Engineer: The target is ribonuclease VapC from Ruania: MIVVDTNVLSEPLRPSPDPLVLAWLAGHQQQIALTTISIAELLYGARRLPKGRGQSHLLAAIDQLVESAADRLYDFDRAAAASYASLRSERDRAGQPGATEDLMIAGICRVHHASLATRNGRDFLGCGLQLIDPWSPHTTQP

The starting design is a 90-residue minibinder: NREEKEKKFKEEYNKLIRFIEEWKRKGADPDSKEFVEGLGKKYSNFQKAAIDYIKALDDDDDDDDDHSEFGTGHAYFIYVYIFYIALFKQ

The two are predicted to dock like this:
Amino acid sequence: MIVVDTNVLSEPLRPSPDPLVLAWLAGHQQQIALTTISIAELLYGARRLPKGRGQSHLLAAIDQLVESAADRLYDFDRAAAASYASLRSERDRAGQPGATEDLMIAGICRVHHASLATRNGRDFLGCGLQLIDPWSPHTTQP
Amino acid sequence: NREEKEKKFKEEYNKLIRFIEEWKRKGADPDSKEFVEGLGKKYSNFQKAAIDYIKALDDDDDDDDDHSEFGTGHAYFIYVYIFYIALFKQ
């Protein structure tokens, strides 16, 4: 399983999405997992929109995405919290503090033994993860 | 006209999904130039149709409580979820 971060998840939203990333998402469909951290970011973005039909359609679409991905949606649960605490402690001691959300995602990935797809792989160095950059297809080869 | 835009949106969605399913059935390499370029074109057509449909929904809605410009970054979230629903549905 490959966890995607919010940047990878958001690429199809851009006005001119990179077709390499679109192809990567389509080709790895059965291996892609989401986190409740990414869902929280999406819900927050939707809740910031003005009330109206646009907001309502977006909230309904998020609900459908969550339901469709239910067997591949990873929670920030008790095990992930313990993994996060260890990662954060190690990174603080190494002088390499990370963003809280990034370390929470990394903790989830470790619990599930998942790779992480991200454009910002350097933010996850030292987290003990296999990193994939969908914008650079030669890095996705085994 | 909302109904016309909805029909076009559904047509482009179905074309995009058939293209992806056909390449999966063939066991195609997702890094192949033919797949990447073909997917980019199908997605661009779908994205245009989705934008037109969302604009038609906003124009037909009374919008008395919605002062934001339609077609901003906020509208793009709808396209992601439609795309990912397609990816995760079998």

Where do they meet?

Analyst: The binder's second and third helices cover a largely hydrophobic, helical surface that includes target Leu9, Pro12, Leu13, Leu22, Leu25 and Leu65. Around it, the target's Gln29 and the backbone near Arg14 offer hydrogen bonds. All structures and binding effects here are computed, not measured.

Engineer: With that design as the parent sequence, what does p.Tyr79Met/p.Tyr84Trp do?

Analyst: Predicted binding is essentially unchanged, so the parent stays. Both swaps are in helix 3, where position 79 makes no lasting contact either way. Trp84 keeps tyrosine's hydrogen bond to the target's Leu9 backbone and its contacts with Leu9, Pro12 and Leu25, but loses Leu65.

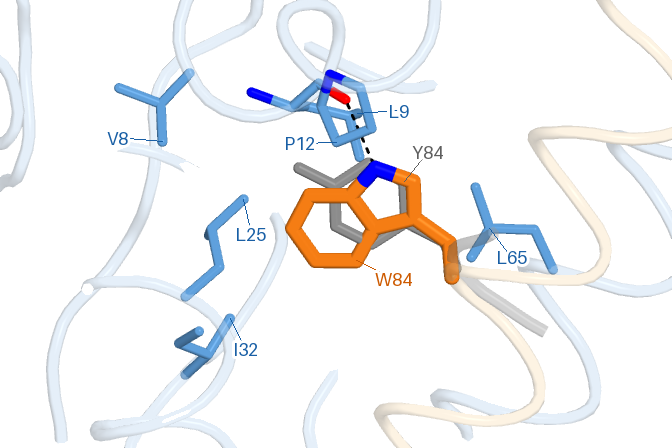
The binder's p.Tyr84Trp beside target Leu9, Pro12, Leu25 and Leu65, with the old side chain gray, the new one orange and target residues blue. Each close-up shows one of several predicted models, with close polar atoms joined by dashes; the text follows the consensus of the predictions, so the two can differ.

Engineer: What about p.Tyr43Trp/p.Phe77Trp?

Analyst: Computed binding goes down, and the variant is dropped. In the parent, helix 2's Tyr43 hydrogen-bonds to the target's Pro12 backbone and lies against Pro12, Pro17 and Leu22, while helix 3's Phe77 meets target Leu13 and Leu58. The variant cannot be placed reliably, so crowding by the larger rings is only a guess.

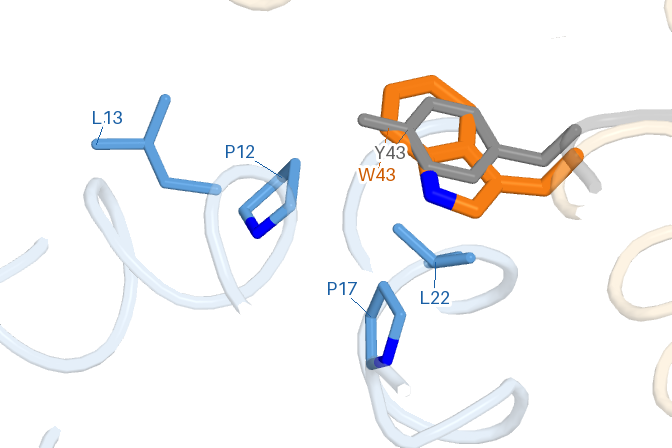
The binder's p.Tyr43Trp near target Pro12, Leu13, Pro17 and Leu22.

Engineer: And p.Leu39Ile?

Analyst: This swap is expected to enhance affinity, and the variant becomes the parent sequence. Both side chains reach from helix 2 to target Leu22 and Ala23, so the contacts don't explain the gain. Isoleucine branches closer to the backbone and may fit that nonpolar patch more snugly.

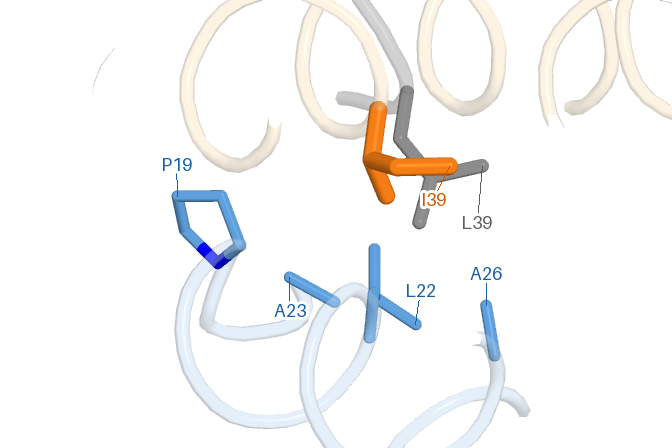
The binder's p.Leu39Ile beside target Leu22 and Ala23.

Engineer: How does p.Tyr43Met/p.Leu87Gln fare?

Analyst: Predicted binding is sharply reduced, and the parent is kept. Methionine lacks Tyr43's ring and hydroxyl. Glutamine puts a polar group near the end of helix 3, where Leu87 lay against target Leu25, Ala26 and Gln29. Either could be costly, but no dependable model of the complex emerges.

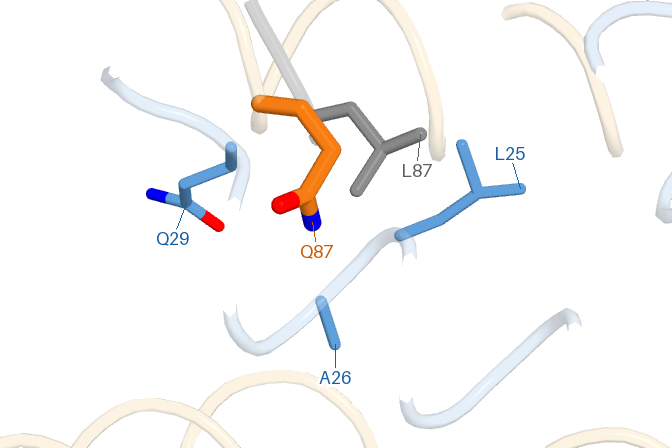
The binder's p.Leu87Gln near target Leu25, Ala26 and Gln29.

Engineer: What happens with p.Ile78Ala/p.Tyr84Ile?

Analyst: Computed binding goes up substantially, and both swaps are carried forward. Ala78 touches target His57, whereas Ile78 has no persistent partner in the parent. Ile84 gives up the hydrogen bond to target Leu9, but keeps nonpolar contact with Leu9, Pro12 and Leu65 and adds Leu13. Nearby, binder Ile85 reaches target Leu65, and the backbone of binder Ala86 bonds to target Gln29. Smaller side chains may let helix 3 settle better, though neither swap can be credited alone.

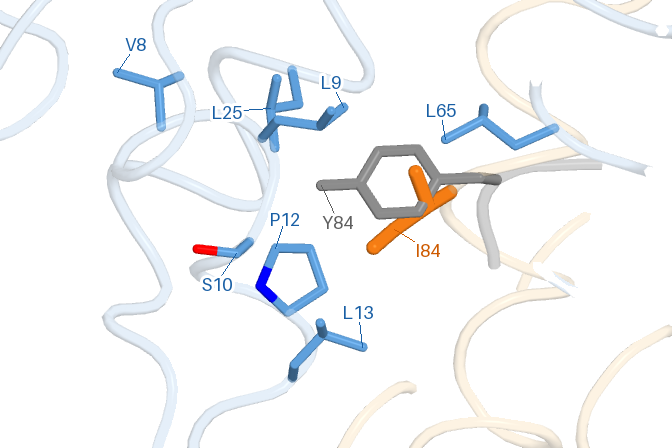
The binder's p.Tyr84Ile among target Leu9, Pro12, Leu13 and Leu65.

Engineer: Where does p.Tyr81Leu/p.Ile82Gln lead?

Analyst: The variant is expected to be a stronger binder and takes over as the parent sequence. In helix 3, Leu81 keeps tyrosine's contacts with target Leu13, Ala61 and Ile62, while target Leu58 passes to binder Phe77. Gln82 grazes target Ala61 and Gln64, where isoleucine had no regular contact, and binder Phe83 gains target Leu22. Shedding a hydroxyl among hydrophobic residues could help, as could making the edge position polar.

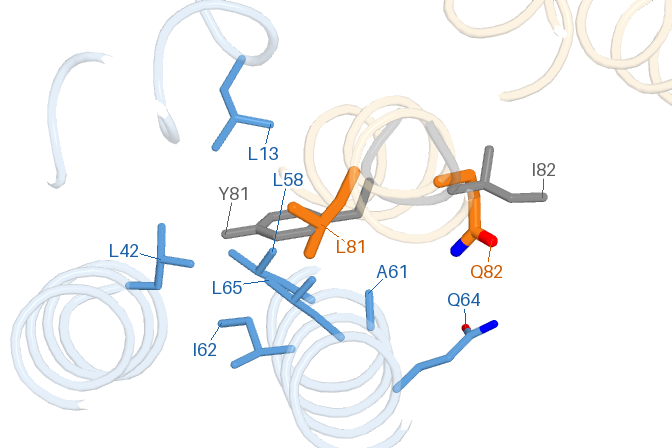
The binder's p.Tyr81Leu/p.Ile82Gln near target Leu13, Ala61, Ile62 and Gln64.

Engineer: What comes of p.Tyr43Trp/p.Glu69Arg?

Analyst: Computed binding goes down steeply, so neither swap is kept. Trp43 still covers target Pro12, Pro17 and Leu22, but the hydrogen bond to Pro12 disappears, as does binder Gln47's bond to target Arg14. In a binder loop, Arg69 loses glutamate's faint contact with target Pro15. Tryptophan may disturb the backbone bonding here, although the charge reversal could also contribute.

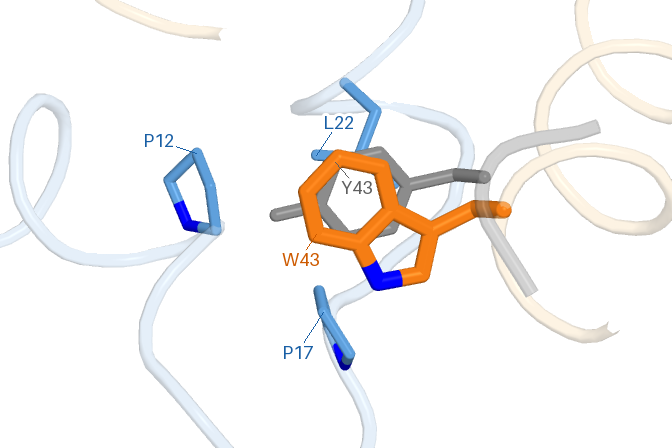
The binder's p.Tyr43Trp beside target Pro12, Pro17 and Leu22.

Engineer: And p.Phe83Val/p.Leu87His, in helix 3?

Analyst: This pair is expected to reduce affinity greatly and is set aside. Val83 no longer reaches target Pro12 and Leu22 as phenylalanine did. His87 adds a hydrogen bond to target Gln29 but lets go of Leu25, and binder Ile84 loses target Leu9 and Leu65. The new polar contact apparently cannot repay the lost hydrophobic ones.

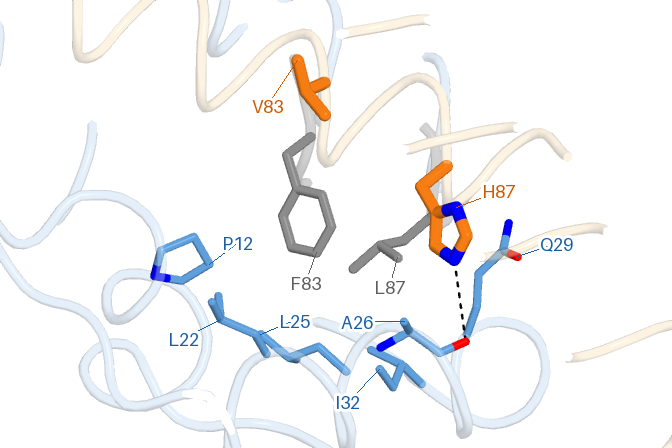
The binder's p.Phe83Val/p.Leu87His near target Pro12, Leu22, Leu25 and Gln29.

Engineer: What does p.Gln47Leu/p.Phe70Met do?

Analyst: Predicted binding is much reduced, and the parent stands. From helix 2, Gln47 hydrogen-bonds to the target backbone at Arg14 and Pro15. Leucine keeps the contact with target Pro17 but has no polar group for those bonds, a plausible cause of the drop. In the binder loop, Met70 only brushes target Gly54 and His57, where Phe70 had no lasting contact.

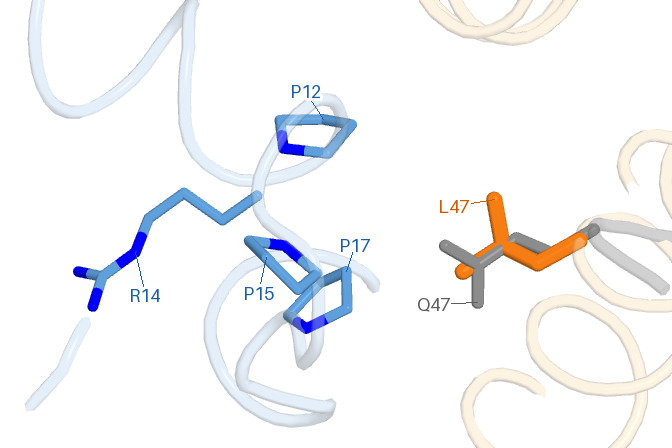
The binder's p.Gln47Leu beside target Arg14, Pro15 and Pro17.

Engineer: How about p.Gln47Asn/p.Phe70Tyr?

Analyst: The variant is expected to be a weaker binder and is not kept. Asparagine has glutamine's amide on a side chain one carbon shorter, and it loses hold of target Arg14, Pro15 and Pro17. Neither ring at binder position 70 engages the target. That suggests position 47 needs reach as well as polarity.

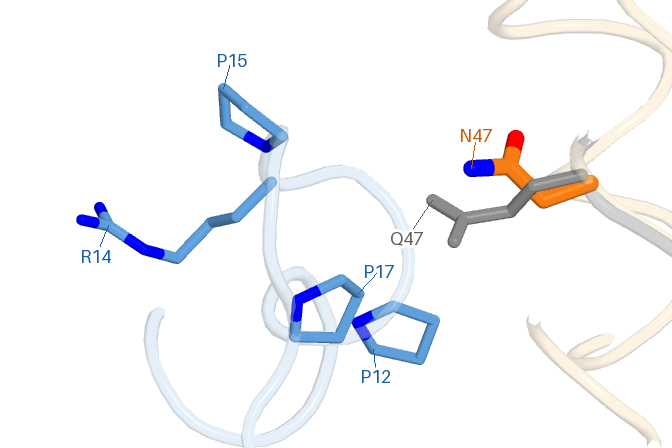
The binder's p.Gln47Asn near target Arg14, Pro15 and Pro17.

Engineer: What is the result for p.Ala78Asn/p.Ala86Asn?

Analyst: Computed binding goes down, so both alanines stay. Asn78 still touches target His57, and Asn86 retains the backbone bond to target Gln29. Binder Phe83 loses target Leu22, while binder Leu87 gains target Ile32. These shifts explain little, though asparagine's poorer helix-forming tendency might unsettle helix 3.

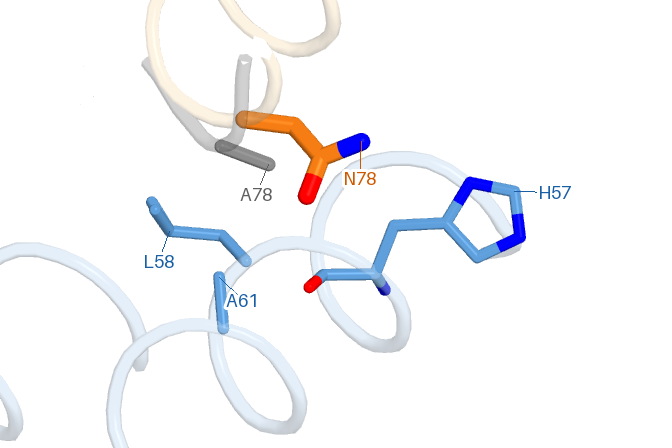
The binder's p.Ala78Asn beside target His57, Leu58 and Ala61.

Engineer: And p.Asp31Ala/p.Ala75His?

Analyst: Predicted binding is about the same, leaving the parent in place. In a binder loop, Ala31 gives up aspartate's contact with target Pro137. In helix 3, where Ala75 only skimmed the target, His75 rests against target Arg53, Gly54 and His57 and hydrogen-bonds to His57. The swaps may cancel, or both sites may matter little.

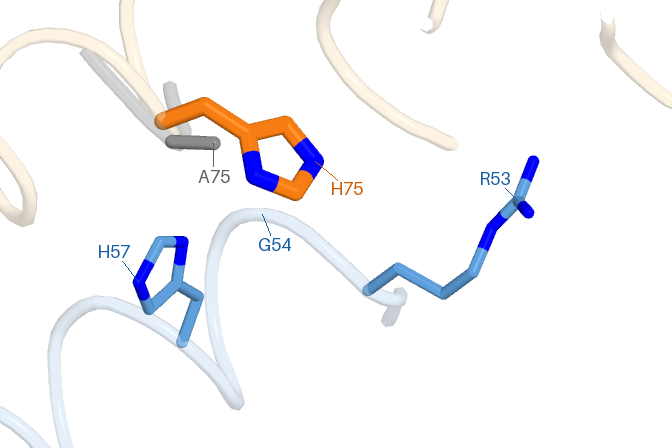
The binder's p.Ala75His beside target Arg53, Gly54 and His57.

Engineer: What about p.Phe35Asn/p.Phe77Leu?

Analyst: These swaps are expected to reduce affinity, and both are discarded. Helix 2's Phe35 covers target Ala23 and Ala26, whereas Asn35 scarcely reaches Ala23, and binder Val36 loses that residue. Leu77 trades target Leu58 for Leu13. Uncovering the small nonpolar alanines is a plausible cost, but it can't be separated from the change at 77.

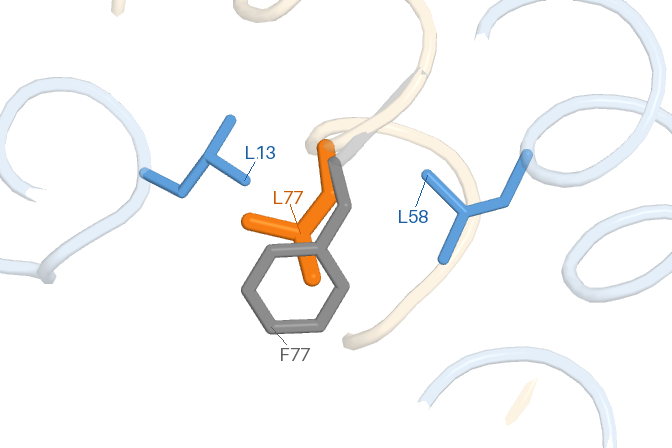
The binder's p.Phe77Leu near target Leu13 and Leu58.

Engineer: How does p.Tyr79Trp/p.Leu87Ala compare?

Analyst: Computed binding falls a long way, so the parent remains. Trp79 loses tyrosine's marginal contact with target His57. Ala87 still touches target Gln29 but loses Leu25, and its backbone bonds to target Arg72 instead of Gln29. Binder Ala86 also loses its Gln29 bond. Leucine's nonpolar bulk may hold this end of helix 3 in position.

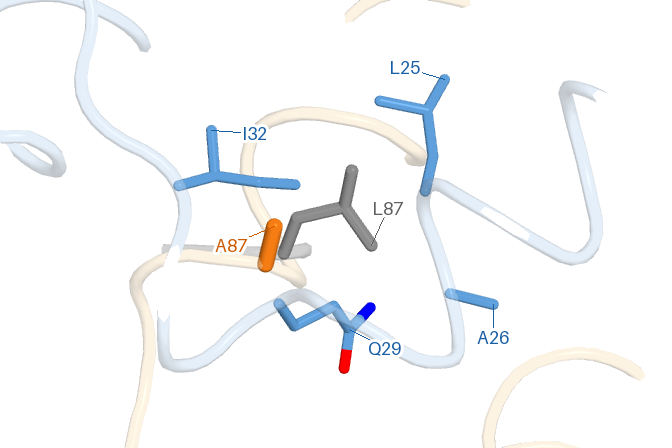
The binder's p.Leu87Ala near target Leu25, Ala26 and Gln29.

Engineer: What happens with p.Asp61Leu/p.Leu81Phe?

Analyst: Computed binding hardly moves, and the parent is retained. Position 61, in helix 2, only grazes target Arg53 with either side chain. Phe81 keeps leucine's partners and adds target Leu58 and Leu65. However, binder Gln47 loses its bond to target Arg14, and binder Phe83 loses target Leu22. The pocket seems to accept a ring, perhaps at a cost elsewhere.

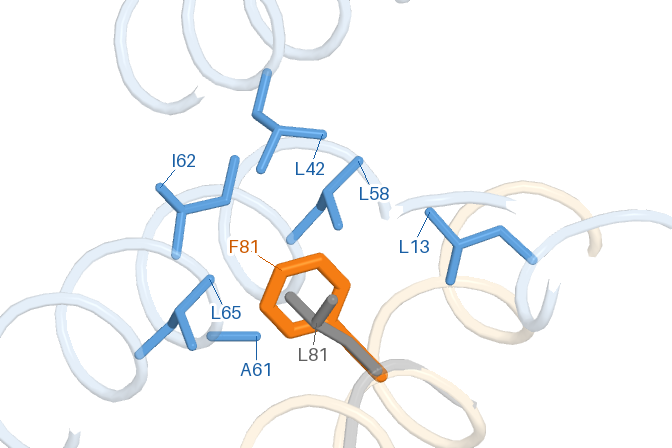
The binder's p.Leu81Phe among target Leu13, Leu58, Ala61, Ile62 and Leu65.

Engineer: And p.Val80Gln?

Analyst: Predicted binding is reduced, so valine stays. Both side chains reach from helix 3 to target Leu13. Binder Gln82 gains a hydrogen bond to target Gln64, while binder His74 loses target Gly54. Glutamine probably suffers because its amide sheds water to sit against a leucine side chain, which offers no hydrogen bond in return.

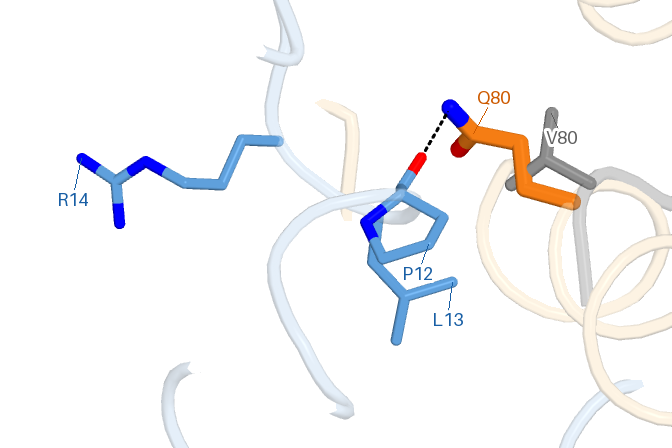
The binder's p.Val80Gln beside target Pro12, Leu13 and Arg14.

Engineer: Which design comes out best overall?

Analyst: The one carrying p.Leu39Ile/p.Ile78Ala/p.Tyr81Leu/p.Ile82Gln/p.Tyr84Ile. It is expected to be a much stronger binder than the starting design, and its interface is modelled with confidence.

Its sequence is: NREEKEKKFKEEYNKLIRFIEEWKRKGADPDSKEFVEGIGKKYSNFQKAAIDYIKALDDDDDDDDDHSEFGTGHAYFAYVLQFIIALFKQ

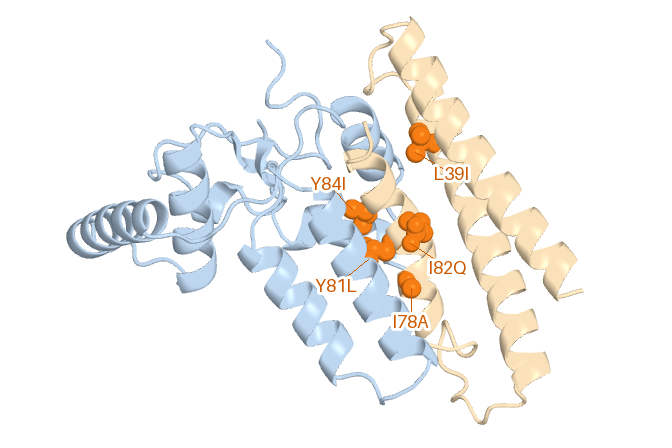
The whole final complex, with the target pale blue, the binder pale orange and side chains that differ from the start as orange spheres.

Engineer: So what does this target want from a binder?

Analyst: The predictions favor a hydrophobic face on helix 3. Binder Val80, Leu81 and Ile84 gather around target Leu13, with phenylalanine also tolerated at 81. Binder Phe77 covers target Leu58, Phe83 covers Pro12 and Leu22, Leu87 covers Leu25, and Phe88 lies against Ile32, Leu34 and Leu65. Small alanine appears to suit binder position 78, facing target His57.

On helix 2, they favor Phe35 and Ile39 over the target's Ala23 region, with Tyr43 and Gln47 reaching the target backbone at Pro12, Arg14 and Pro15. The binder's backbone at 86 and 87 bonds to target Gln29.

They disfavor a polar side chain at binder position 80, polar or small ones at 87, tryptophan or methionine at 43, and a shorter or nonpolar one at 47. Only the swaps at 39 and 80 appear alone, so the other preferences are inferred from pairs. Extra contacts at the rim do not by themselves improve predicted binding.